Biochemist: A tyrosine on one of the target's strands lies against the binder's second helix. The target is a yeast cell wall synthesis Kre9/Knh1-like N-terminal domain-containing protein from Mucorineae, and its partner is a 65-residue minibinder.

Target: MKFYTAILYFSCLIASVLGQTSTTTPAPLNAGVAITNPVLNATAYAGSNYTISWTILDPNATTIETISLMDGNAAALTLVIHNILTNGSIPVSDLHYNWTIPANLTSRQDYALAMRGNNSYVTYSSFFSIINNNATSNNATSK

Starting binder: SEEEIKILKMMVRMIEETIQDTKEGKVKNEKGPMSAKEAKELLRELYILKNAVMAYIFELFELNQ

Structure prediction before any mutation:
Amino acid sequence: MKFYTAILYFSCLIASVLGQTSTTTPAPLNAGVAITNPVLNATAYAGSNYTISWTILDPNATTIETISLMDGNAAALTLVIHNILTNGSIPVSDLHYNWTIPANLTSRQDYALAMRGNNSYVTYSSFFSIINNNATSNNATSK
Amino acid sequence: SEEEIKILKMMVRMIEETIQDTKEGKVKNEKGPMSAKEAKELLRELYILKNAVMAYIFELFELNQ
């Protein structure tokens, strides 16, 4: 009940911010998929394999063109990896991608994935963590 | 600003918690427990809303650059 009320309040707030656009309410722009893994605060490990997963929202979504890794620290969003796909675009129907995480990534809790679809729009994951157990790179910049 | 981004990150957390509750069958509407079809439709809407919030966060980051 409490969370249902919060969703309704949030929906009204988003509509207020975006309600300046037109007389028709446009559908939210996305790649036609919803990222189901990583979930918020999921933990992945640098140098390990991680399975990214999604569901199909739009039957016209057929191809994921790129998947980018972003770092959303408080001051700025940083593009960390432009495209994690190693063999070009992949079919949306795969519903998952096995990502080999680079071993040199800094430990952070505010990474996000951005999937660009064949419609040129993007679906974002929630923020998630990558941990690098090679200790020298952990808190070197975030004292 | 930073306070807007902090509030938006909190909204993402709340949406994600509602997604998990819906998957676990913990969410009710005014008519009682949701059917499996109603839950799937709610999940679709929740994921679309989450993406809109994440996209707005990214837009705010670009404006702060």

Structural biologist: That tyrosine is target Y124. Every complex here is a computed model, and every outcome a prediction drawn from it, with nothing measured. Each step is compared with the incumbent, the best design so far.

Biochemist: What happens with E2→K + R13→E + I57→L in the binder?

Structural biologist: Predicted binding is about the same, so the start remains the incumbent. In helix 1, position 2 loses a marginal contact with target A74, while 13 stays against target L40 despite the charge reversal. In helix 2, leucine meets target F127 as isoleucine does.

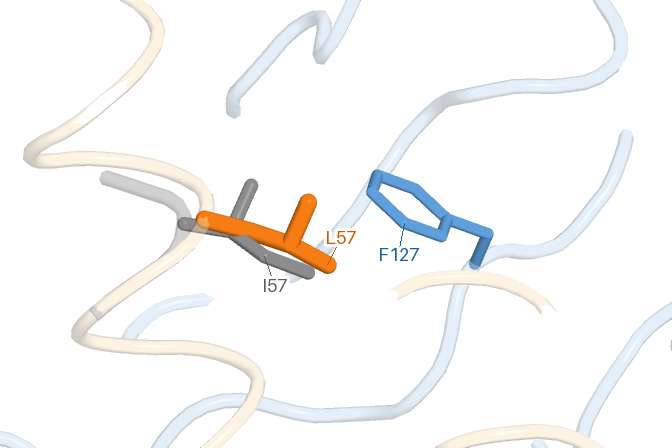
I57→L beside target F127, with the old side chain gray, the new one orange and target residues blue. Dashes in these pictures mark polar contacts in a single prediction; the discussion ignores those that don't recur across predictions.

Biochemist: And L49→M + N51→L + V53→M?

Structural biologist: Predicted binding is much weaker, and the binder cannot be placed reliably. In helix 2, L49 only grazes target S11 and V53 has no steady partner, but N51 hydrogen-bonds to the backbone of target Y124. Leucine's side chain cannot, a plausible cause that this step doesn't isolate.

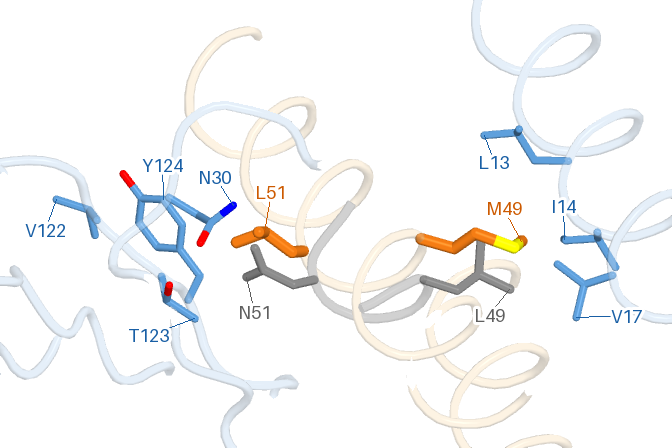
N51→L and L49→M with target I14, V122, T123 and Y124.

Biochemist: What about F61→I?

Structural biologist: It gives a far better predicted binder, the new incumbent. Near the end of helix 2, isoleucine keeps target G72 and trades A76 and L77 for A74 and T78. The binder shifts, bringing its M14, V27 and K28 against target F10, I7 and M1, respectively. The smaller side chain may let it settle against the target's N-terminal segment.

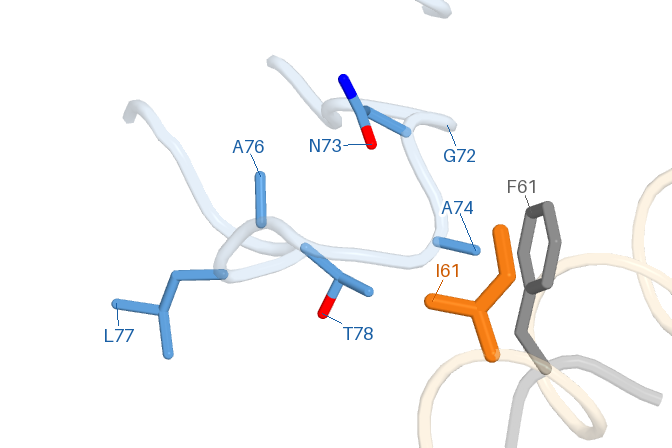
F61→I with target G72, A74, A76, L77 and T78.

Biochemist: How does E16→N fare?

Structural biologist: It is predicted to be very harmful. This helix 1 position still touches target L40 and hydrogen-bonds to target S126, so local contacts don't explain it. The negative charge goes, and elsewhere binder D21 and K28 lose their bonds to target K2.

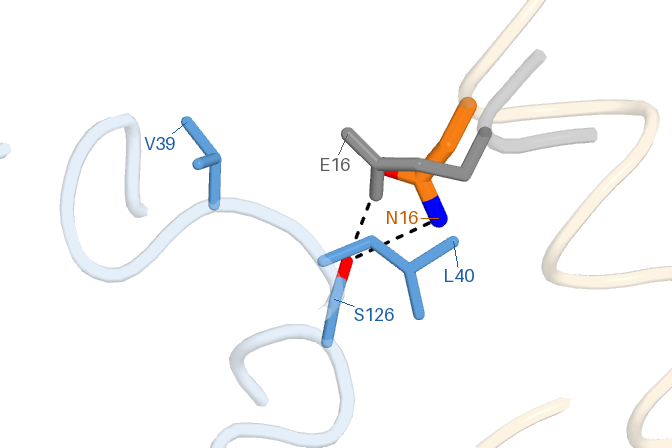
E16→N with target V39, L40 and S126.

Biochemist: And L46→I?

Structural biologist: Predicted binding is much weaker. Helix 2 loses a light touch on target S11, and contacts with target M1, K2 and I7 go elsewhere. Branching nearer the backbone may disturb how the helix packs.

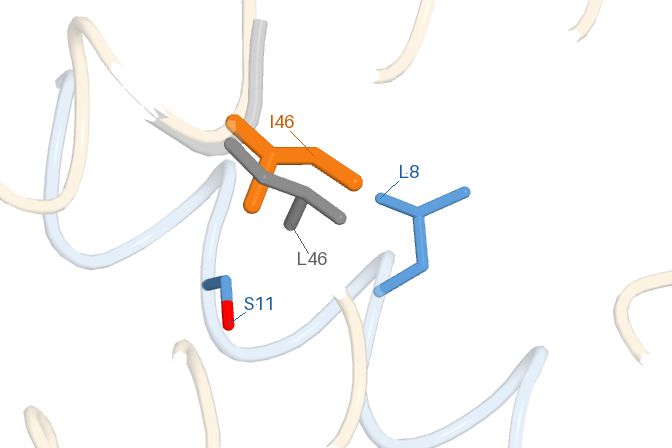
L46→I with target L8 and S11.

Biochemist: What does Y47→I do?

Structural biologist: It makes a far poorer predicted binder. Either side chain reaches target A34 from helix 2, but the binder moves and loses contacts with target M1, K2 and I14. The ring's bulk may help set its orientation.

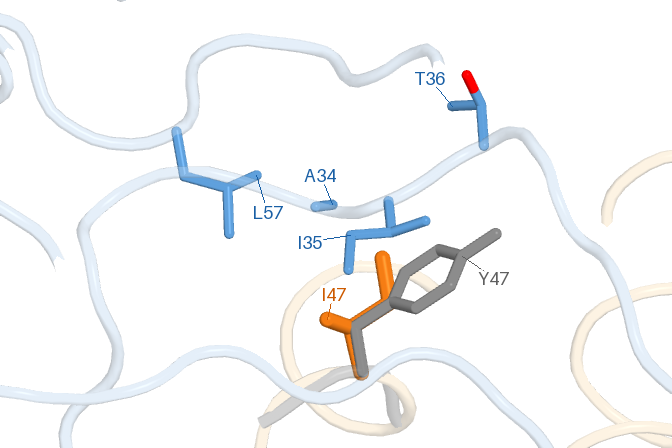
Y47→I with target A34, I35, T36 and L57.

Biochemist: What about K28→E + K50→R + N51→Q?

Structural biologist: The set is predicted to be harmless, without displacing the incumbent. Loop position 28 keeps its bonds to target K2 and Y4, which run backbone to backbone. Position 50 switches its hydrogen bond from target S126 to the backbone of target I35. Glutamine at 51, also an amide, preserves the bonds to the target backbone at L29, V122 and Y124.

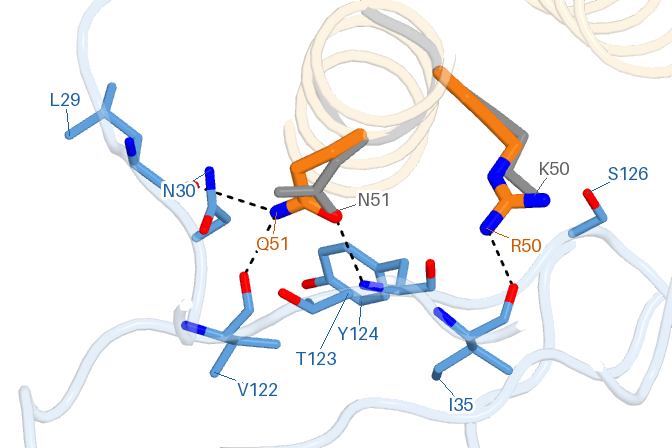
N51→Q and K50→R with target L29, I35, V122, Y124 and S126.

Biochemist: And L42→F?

Structural biologist: Predicted binding is essentially unchanged, and the incumbent stays. This helix 2 position comes away from target Y4, and bonds to target K2 disappear, while binder Q65 gains a hydrogen bond to the backbone of target A74.

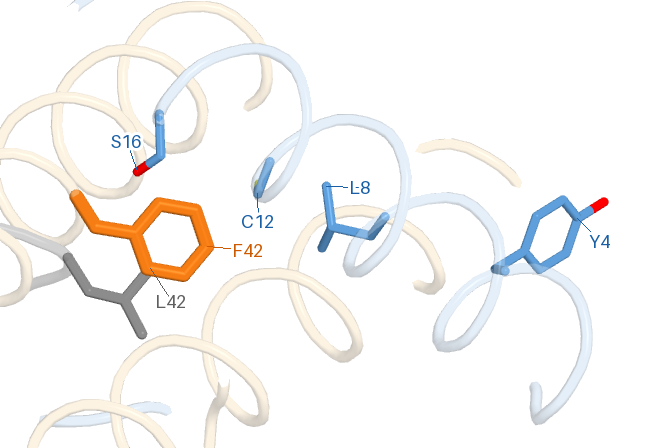
L42→F with target Y4, L8, C12 and S16.

Biochemist: How about D21→N + R44→V + A55→S?

Structural biologist: Together they are predicted to be harmless, but aren't kept. Neutralizing 21 in helix 1 removes its salt bridge to target K2. In helix 2, valine touches target L57 without arginine's hydrogen bond, and serine stays against target Y124. The binder shifts, and those polar links appear dispensable here.

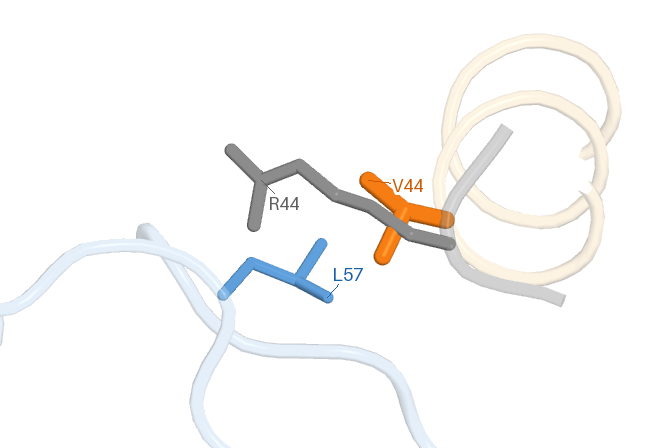
R44→V beside target L57.

Biochemist: What happens with Y47→F?

Structural biologist: Predicted binding is weaker. Contact with target A34 survives, but the binder shifts and loses packing on target I7, F10 and I14. The penalty is smaller than with isoleucine, suggesting that both ring and hydroxyl contribute.

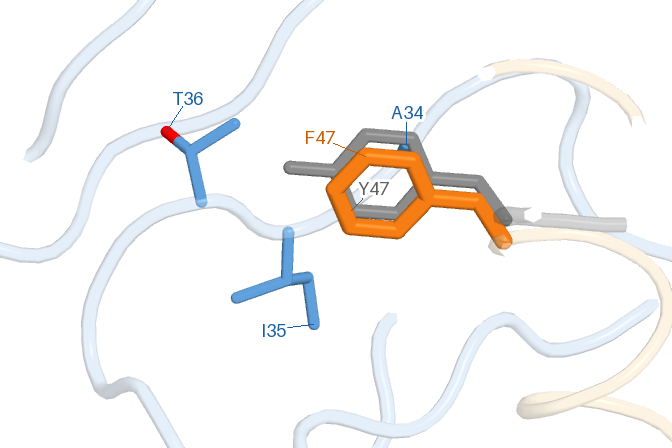
Y47→F with target A34, I35 and T36.

Biochemist: And E16→L?

Structural biologist: That is a far poorer predicted binder, with no dependable placement to inspect. Leucine cannot supply glutamate's charge or its hydrogen bond to target S126, which may contribute.

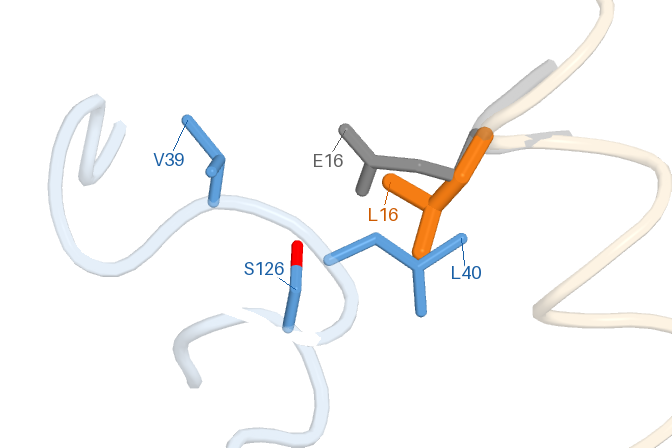
E16→L with target V39, L40 and S126.

Biochemist: What about M14→F + Y47→Q + F58→W?

Structural biologist: Predicted binding is much weaker. Position 14 keeps target F10 and adds K2, while 47 still meets target A34. Tryptophan at 58 occupies the same pocket around target M70, A112, Y124 and F127, but it and binder E62 lose target T78. Earlier steps make losing the tyrosine a suspect, though any of the substitutions could matter.

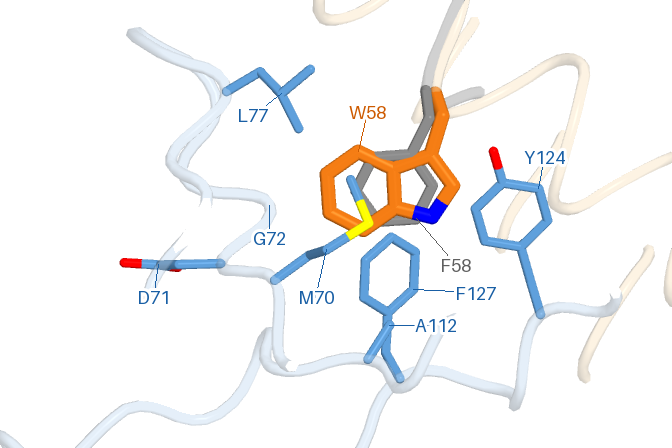
F58→W with target M70, A112, Y124 and F127.

Biochemist: And K9→A + M34→A + A55→L?

Structural biologist: They are predicted to be very harmful. In helix 1, position 9 loses its hydrogen bond to target G72, salt bridge to D110 and packing on F127. Loop position 34 lets go of target Y4, and the larger 55 only brushes target Y124 as the binder shifts. These effects can't be separated.

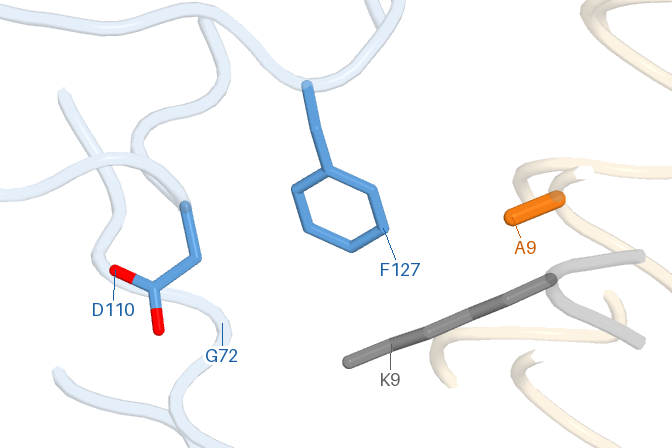
K9→A with target G72, D110 and F127.

Biochemist: How does E16→A fare?

Structural biologist: It is a poorer predicted binder. Alanine keeps target L40 but loses the bond to S126. It costs less than asparagine, which keeps that bond, so hydrogen bonding alone cannot explain this position. Glutamate's charge and shape may both count.

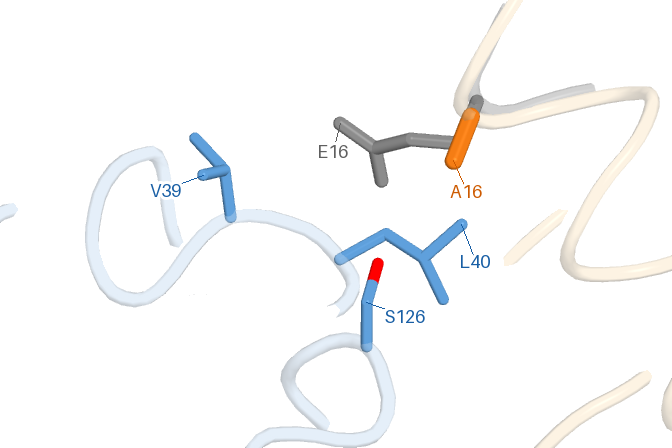
E16→A with target V39, L40 and S126.

Biochemist: What about M14→L + E16→V + E62→W?

Structural biologist: Predicted binding is far weaker. Position 14 loses target F10, valine keeps target L40 without bonding to S126, and tryptophan in helix 2 replaces a hydrogen bond to target T78 with a glancing contact. This fits the sensitivity of 16 without isolating it.

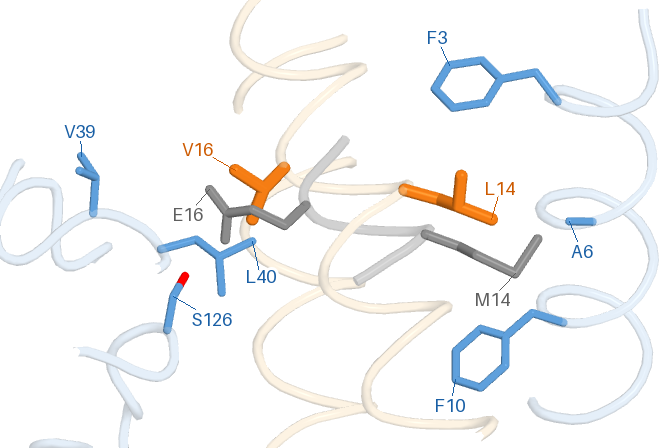
E16→V and M14→L with target F10, V39, L40 and S126.

Biochemist: And M34→L + L42→F + Y56→R?

Structural biologist: Predicted binding is stronger, and this becomes the incumbent. Leucine at 34 keeps target Y4, phenylalanine at 42 keeps it and adds target I7, and arginine in helix 2 lies against target L18 as tyrosine does. Since L42→F alone is neutral, the gain seems to need at least one of its companions.

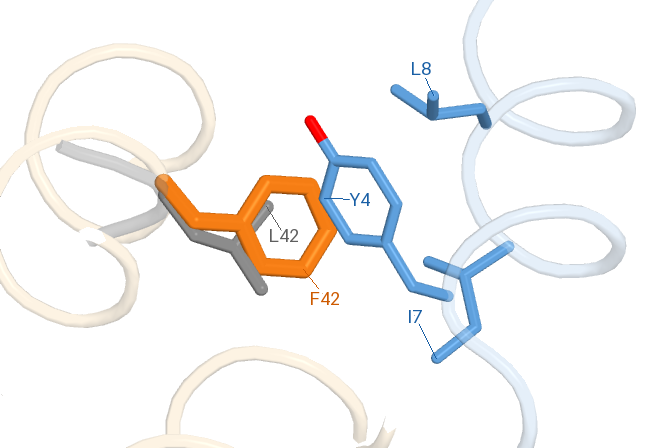
L42→F with target Y4, I7 and L8.

Biochemist: Which design is best overall?

Structural biologist: The one carrying M34→L + L42→F + Y56→R + F61→I, a far better predicted binder than the start, with a confidently modelled interface.

Its sequence: SEEEIKILKMMVRMIEETIQDTKEGKVKNEKGPLSAKEAKEFLRELYILKNAVMARIFELIELNQ

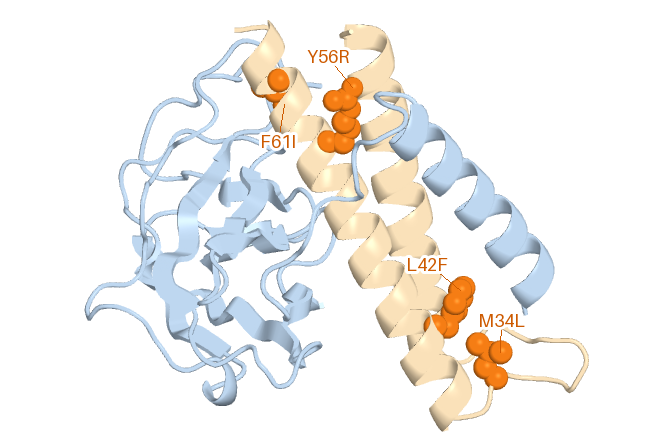
The whole final complex, with the target pale blue, the binder pale orange and side chains that differ from the start as orange spheres.

Biochemist: So what does this target want from a binder?

Structural biologist: The predictions favor a hydrophobic face, with binder M54, I57 and F58 around target Y124 and F127, and isoleucine over phenylalanine at 61. They also favor covering the target's N-terminal helix with nonpolar side chains, including binder M14, V27, L34 and F42, the last two supported as a set with R56.

Around those patches, they favor glutamate at binder position 16, leucine at 46 and tyrosine at 47. Less directly, they support lysine at 9 and an amide at 51 to bond with the target backbone. Positions 13, 28 and 44 appear to tolerate changes in charge. The predictions argue most clearly against replacing binder E16, L46 or Y47, where even a similar side chain weakens modelled binding.